Engineer: The target is a bacterial HTH merR-type domain-containing protein.

Target sequence: MKLDDLAAATGATVRQIRFLIGEGFVPPPEGGRTYARYGDAHVKAIRRFQRLKDLGFPNAAIRLLLDAREGVPVPVVEGVTLVIAPELLGSDAAVDQIVERTEARLRSALSSGAPKPRRRAAAGGAG

Starting binder: SQEKIREFEGIMEEFEGMSLEEKGKSILKKFNKGQELLKLVEESGDKEAFKELSEKFHEFLVALDRFLDALDAADQ

Computed backbone of the complex, before any changes:
């Protein structure tokens, strides 16, 4: 469906939908900018966000819930969250190596002033 | 730190035993309490307890997601 159809199906405005996609609460459309397509996953993600807002959840709490589908969210500092596969928590496997590589990647990303890094591999709600 | 973990286990058990309507009324408060307990254990410096509570908090987030799926299905 097109963006206007998605707005009609969910009761959200186009502005609200673009905000939700930009903030990572709703997955990006399929196709390019000219051929943007939306499906049931987008409808469900928007309705899930609306329900969580109706229940009183702030956006930060909604992000934690979405990230939990990918793994255990472990906040580091404000604006930086690690998402760790549950099977790695309490495991001895490669802990030192993971820590060293994570530190190096964070130092590089935070020091470079490069374009905003993607902290989530995918929008959590779309799986 | 073990006291905080036991407190959170009680929160998870209480939530699991609730009706769908009761879950909807308490979900945010329980989520916020879980975050508070996690923060307190982290600040204590007890790394082993923090890891344990983080795993339990993740289990709770999965349970919340399942509840939200059930709530969506009930409204259909």
């Amino acid at each position: 469906m097109k963006l206007d159809d998605l707005a009609a199906a969910t009761g959200a405005t186009v502005r609200q939908i673009r905000f939700l996609i930009g903030e990572g609460f709703v997955p990006p459309p399929e196709g390019g900018r000219t051929y943007a397509r939306y499906g049931d996953a987008h409808v469900k993600a928007i309705r899930r966000f609306q329900r969580l807002k109706d229940l009183g959840f702030p956006n930060a709490a909604i992000r934690l819930l979405l990230d939990a589908r990918e793994g255990v969210p472990v906040p580091v500092v404000e604006g930086v969250t690690l998402v760790i596969a549950p099977e790695l928590l309490g495991s001895d496997a490669a802990v030192d190596q993971i820590v060293e590589r994570t530190e190096a990647r964070l130092r590089s990303a935070l020091s470079s002033g490069a374009p905003k890094p993607r902290r989530r591999a995918a929008a959590g709600g779309a799986g | 730190s073990q006291e905080k973990i036991r407190e959170f286990e009680g929160i998870m058990e209480e939530f699991e035993g609730m009706s769908l309507e009761e879950k909807g009324k308490s979900i945010l408060k329980k989520f916020n309490k879980g975050q508070e307990l996690l923060k307190l254990v982290e600040e204590s410096g007890d790394k082993e307890a923090f890891k344990e509570l983080s795993e339990k908090f993740h289990e709770f987030l999965v349970a919340l997601d399942r509840f939200l799926d059930a709530l969506d299905a009930a409204d259909q």

Analyst: All structures and binding changes here are computed predictions, not experimental observations.

Engineer: Is asparagine in place of the binder's Asp65 harmful or helpful?

Analyst: Helpful, the predictions suggest. This helix 3 position trades salt bridges with target Arg48 and Arg69 for a hydrogen bond to the backbone of target Leu65. Unlike aspartate, the amide can donate to a backbone carbonyl, which may explain the gain. Asn65 is kept.

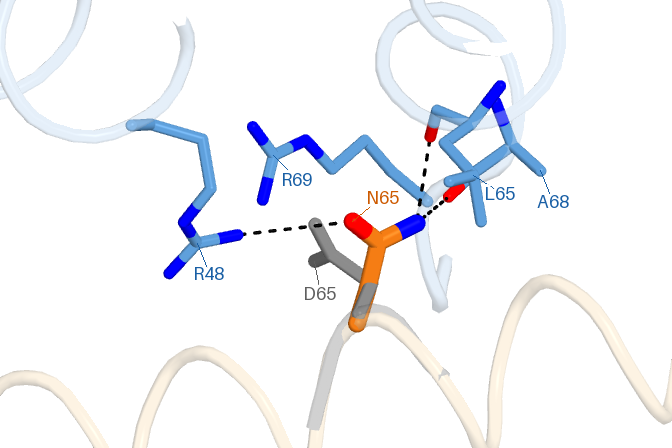
Binder Asp65 (gray) and its asparagine replacement (orange), with target Arg48, Leu65, Ala68 and Arg69 (blue). Only one of the repeated predictions is pictured each time, with dashes for its possible hydrogen bonds; the discussion ignores those that don't recur across predictions.

Engineer: With alanine in place of Lys51 and isoleucine in place of Glu59, does the binder hold more tightly than the running best?

Analyst: Yes, more tightly, as modelled. Neither original helix 3 residue has a lasting contact, while Ala51 grazes target Pro75 and Ile59 grazes target Leu89. Binder His58 shifts from target Ala68 to Pro73, and binder Val62 meets target Pro86. Nonpolar side chains may suit this patch, though neither substitution can be credited alone. Both carry forward.

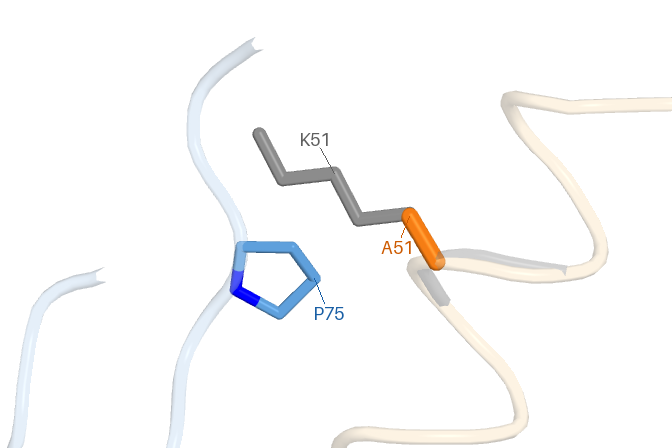
Alanine in place of Lys51, with target Pro75.

Engineer: Does binding get worse or better with threonine in place of His58 and glutamate in place of Asp75?

Analyst: Most likely neither, by prediction. On helix 3, position 58 exchanges target Pro73 for Val72, and Glu75 preserves the salt bridge to target Arg51. The running best stands.

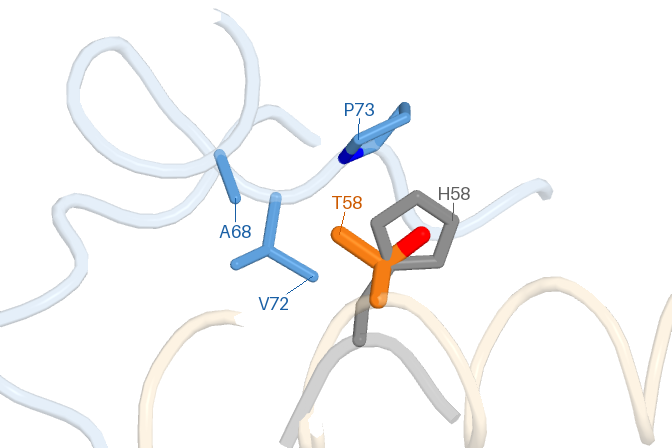
Threonine in place of His58, with target Ala68, Val72 and Pro73.

Engineer: Should leucine in place of the binder's Glu55 be avoided?

Analyst: No, it boosts predicted binding. Both side chains reach from helix 3 to target Val74, but leucine is probably the better match for that hydrophobic partner. It joins the running best.

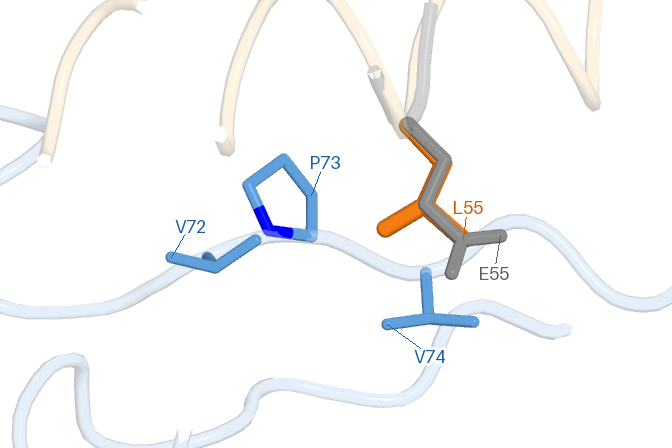
Leucine in place of Glu55, with target Val72, Pro73 and Val74.

Engineer: Is valine in place of Phe31, with tyrosine in place of Asp75, harmful or helpful?

Analyst: Harmful, the model suggests. Phe31, on helix 2, rests against target Phe57 and Ala61, whereas valine only brushes target Leu64. Tyr75 loses the salt bridge to target Arg51, and neighboring contacts rearrange. Either substitution could be responsible, and neither is kept.

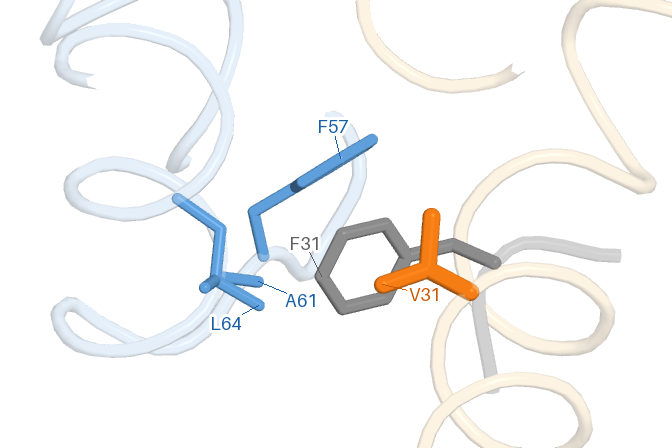
Valine in place of Phe31, with target Phe57, Ala61 and Leu64.

Engineer: Does methionine in place of Leu28, with tyrosine in place of Leu71, give tighter binding than the running best?

Analyst: No, weaker binding is predicted. Met28, on helix 2, retains target Gly56 and Phe57 and adds Pro58, while Tyr71, on helix 3, still lies against target Arg51. The contacts don't explain the decline.

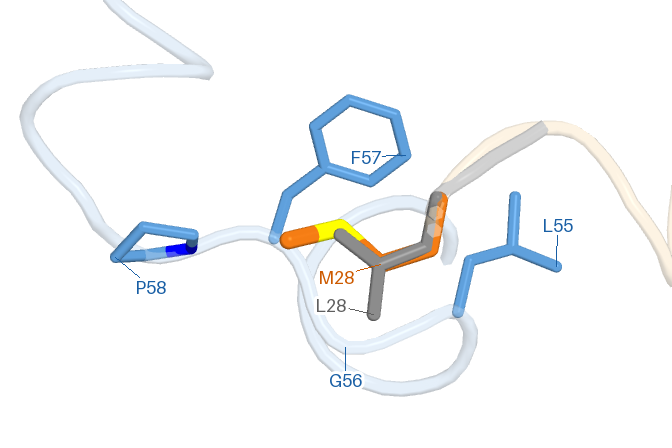
Methionine in place of Leu28, with target Gly56, Phe57 and Pro58.

Engineer: Is binding worse or better with phenylalanine in place of both Ala51 and Val62?

Analyst: Worse, most likely, as computed. Binder position 51 moves from target Pro75 to Val74, and position 62 keeps target Pro86 but loses Leu89. Although binder His58 and Ile59 gain contacts, one or both rings may be too bulky here.

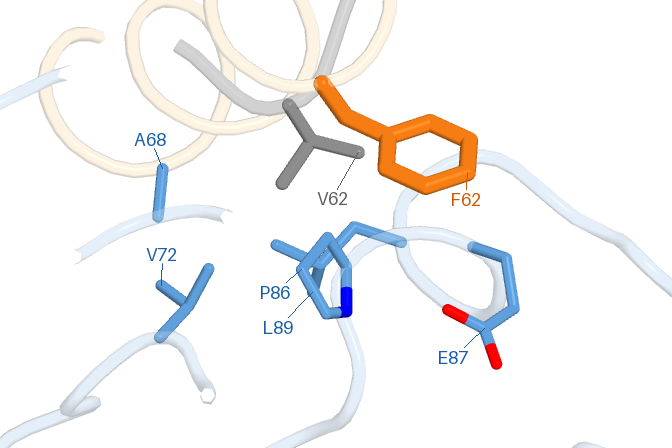
Phenylalanine in place of Val62, with target Val72, Pro86 and Leu89.

Engineer: Should methionine in place of Phe31 be avoided?

Analyst: Yes, predicted binding drops. Methionine touches target Ala61, Leu64 and Leu65 but gives up target Phe57. Among other shifts, binder Leu68 and Leu71 lose target Arg48 and Arg51, respectively. A flexible chain seems a poor substitute for packing between aromatic rings.

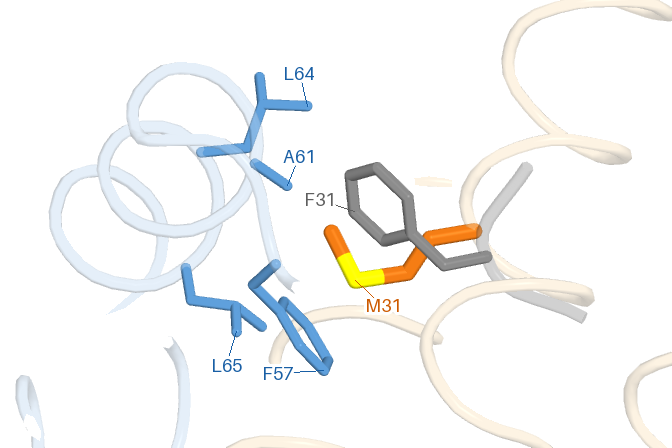
Methionine in place of Phe31, with target Phe57, Ala61, Leu64 and Leu65.

Engineer: Is alanine in place of Phe31 harmful or helpful?

Analyst: Harmful, according to the model. Its contacts with target Phe57 and Ala61 vanish, and nothing replaces them. A methyl group is presumably too short to span the gap.

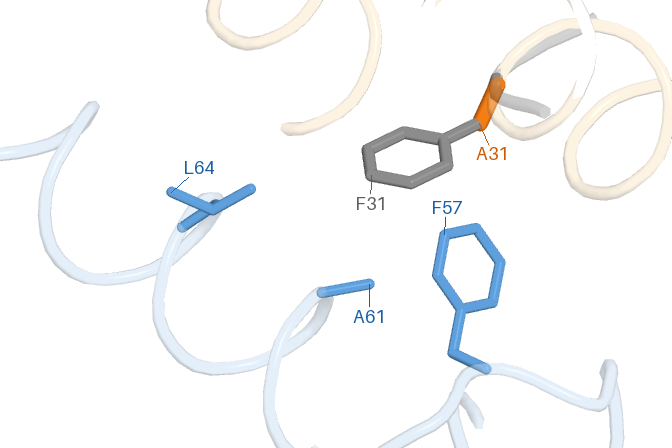
Alanine in place of Phe31, with target Phe57, Ala61 and Leu64.

Engineer: With phenylalanine in place of Leu68, does the binder hold more tightly than the running best?

Analyst: No, about as tightly, by prediction. This helix 3 leucine sits against target Arg48 and Leu52, and the ring adds target Arg51, Leu55 and Phe57. There seems to be room, but more contact brings no clear gain, so leucine stays.

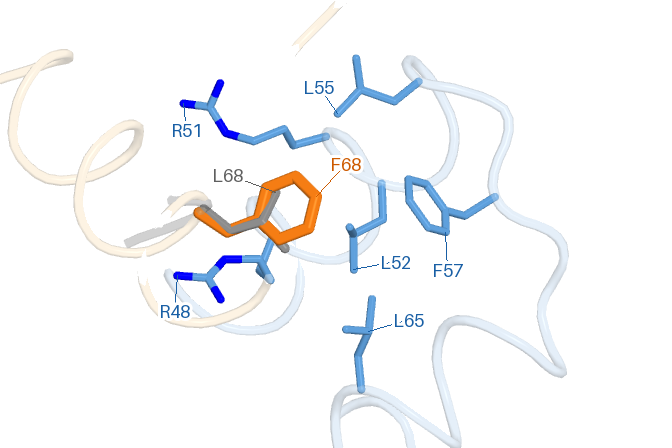
Phenylalanine in place of Leu68, with target Arg48, Arg51, Leu52, Leu55 and Phe57.

Engineer: Does binding get worse or better with lysine in place of Leu71?

Analyst: The expectation is neither. Lysine brings a positive charge near target Arg51 but still leans on it as leucine does. Its flexibility may soften the repulsion. The running best is unchanged.

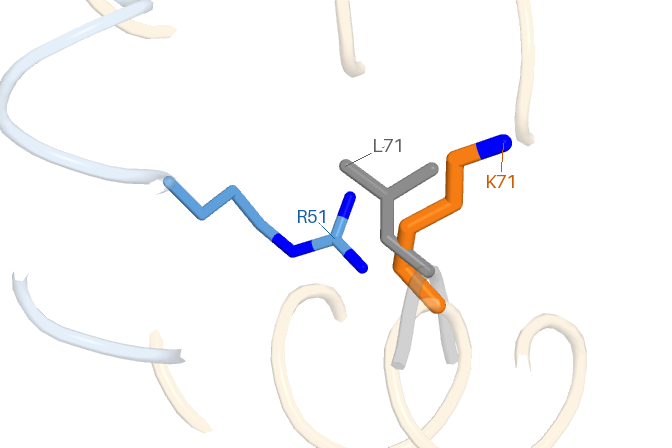
Lysine in place of Leu71, with target Arg51.

Engineer: Should methionine in place of Leu28, together with tyrosine in place of Asp75, be avoided?

Analyst: Yes, modelled binding falls. Met28 again adds target Pro58, while Tyr75 reduces the salt bridge with target Arg51 to a glancing touch. A new hydrogen bond from binder Asn65 to target Arg48 apparently doesn't compensate. The lost bridge is a plausible cause, but no trial isolates either substitution.

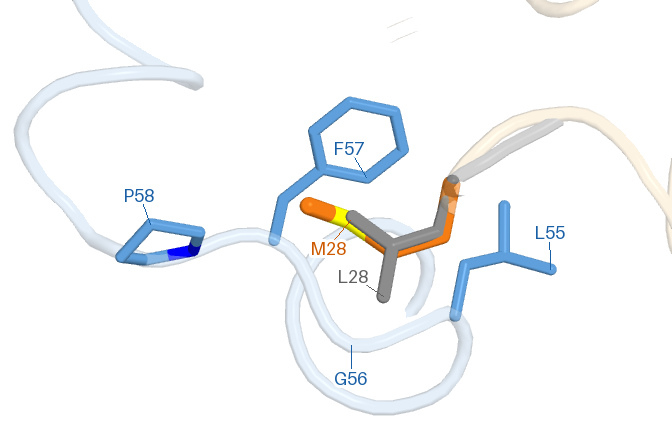
Methionine in place of Leu28, with target Leu55, Gly56, Phe57 and Pro58.

Engineer: Is arginine in place of the binder's Leu55 harmful or helpful?

Analyst: Harmful, going by the prediction. Arginine loses the contact with target Val74, though binder His58 picks up target Val72. With glutamate and arginine both behind leucine, this position seems to prefer a hydrophobic side chain to either charge.

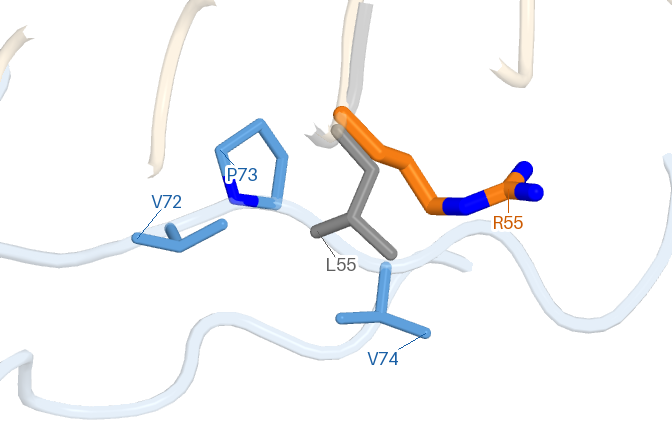
Arginine in place of binder Leu55, with target Val72, Pro73 and Val74.

Engineer: Does isoleucine in place of Arg66 give tighter binding than the running best?

Analyst: No, computed binding is much the same. Arg66, on helix 3, hydrogen-bonds to the backbone of target Pro86, while isoleucine finds no lasting partner. That bond appears dispensable, though arginine stays.

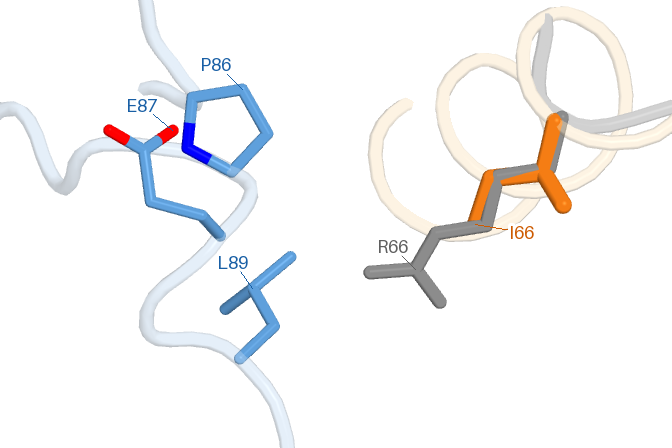
Isoleucine in place of Arg66, with target Pro86, Glu87 and Leu89.

Engineer: Is binding worse or better with alanine in place of Leu71?

Analyst: Most likely neither, as modelled. Alanine only skims target Arg51, so leucine's fuller contact probably contributes little, consistent with the lysine trial. Leu71 remains.

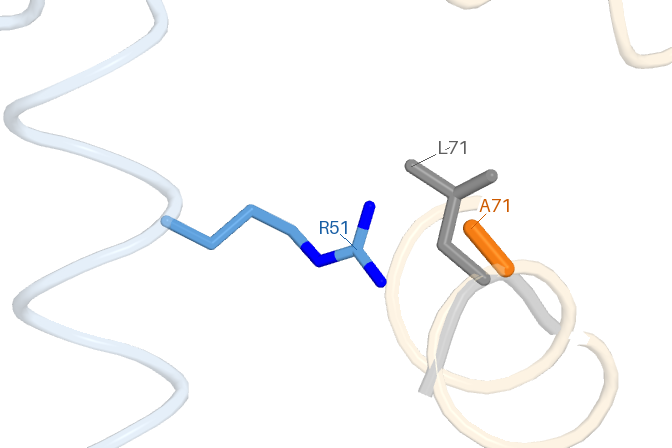
Alanine in place of Leu71, with target Arg51.

Engineer: Should aspartate in place of both Asn65 and Leu68 be avoided?

Analyst: Yes, predicted binding drops sharply. No reliable bound arrangement emerges, so the new contacts are unknown. Asp65 reverses an earlier gain, and Asp68 would put a charge against hydrophobic target Leu52. Both may contribute.

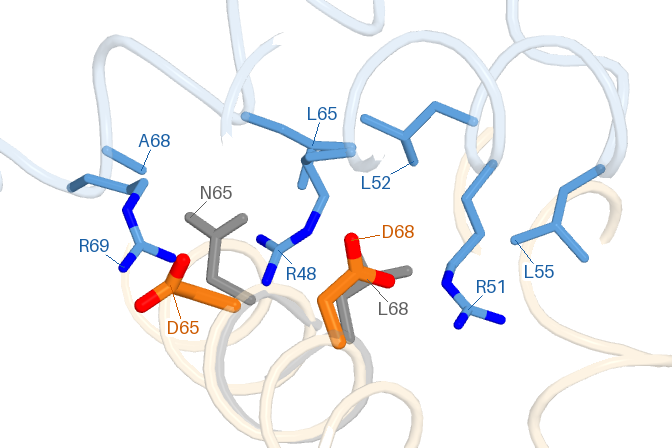
Aspartate in place of Asn65 and Leu68, overlaid on the earlier pose, with target Arg48, Leu52, Leu65 and Arg69.

Engineer: Is serine in place of Asn65 harmful or helpful?

Analyst: Very harmful, the predictions suggest. Serine hydrogen-bonds to target Arg69 and still touches it, but loses both the backbone bond and the packing with target Leu65. Binder Leu55 and Val62 also lose target Val74 and Leu89, respectively. Serine may be too short to anchor the helix as asparagine does.

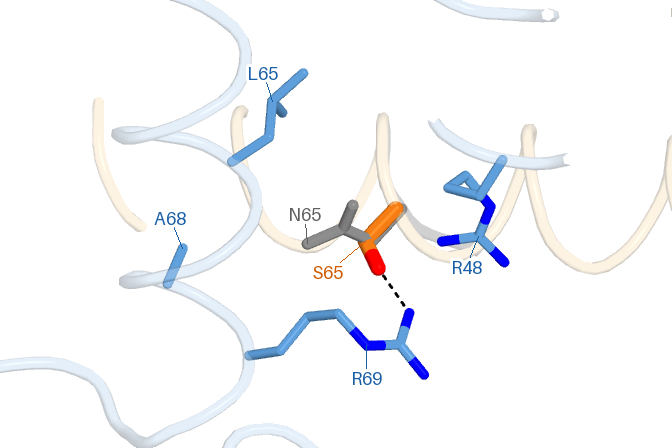
Serine in place of Asn65, with target Arg48, Leu65, Ala68 and Arg69.

Engineer: Which design is best overall?

Analyst: The one carrying Ala51, Leu55, Ile59 and Asn65. It is predicted to bind far better than the start, with a confidently modelled interface.

Final binder: SQEKIREFEGIMEEFEGMSLEEKGKSILKKFNKGQELLKLVEESGDKEAFAELSLKFHIFLVALNRFLDALDAADQ

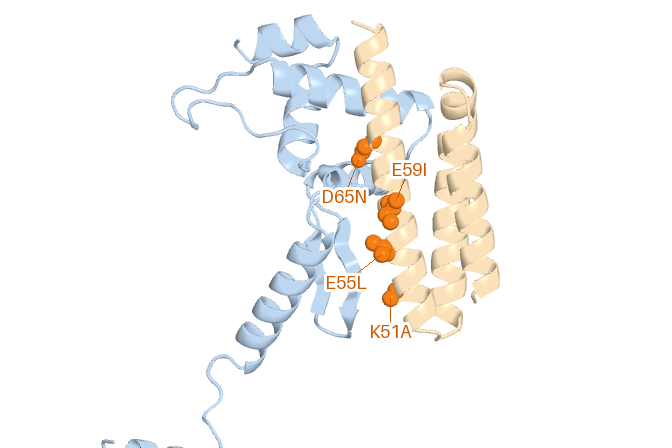
The final complex, with the target pale blue, the binder pale orange and side chains that differ from the start as orange spheres.

Engineer: What does this target want from a binder?

Analyst: The predictions favor an aromatic ring at binder position 31 against target Phe57, asparagine at 65 for the backbone of target Leu65, and a hydrophobic side chain at 55 against target Val74. Binder Ala51 and Ile59 are favored as a pair, and either leucine or phenylalanine suits position 68. Binder Asp69, Asp72 and Asp75 pair with the target's arginines, though their individual worth is untested. Binder positions 66 and 71 tolerate change.

The predictions argue against smaller nonaromatic residues at 31, charge at 55, and serine or aspartate at 65. Aspartate at 68, phenylalanine at 51 and 62, methionine at 28 and tyrosine at 71 or 75 also merit caution, although they appear only in combinations.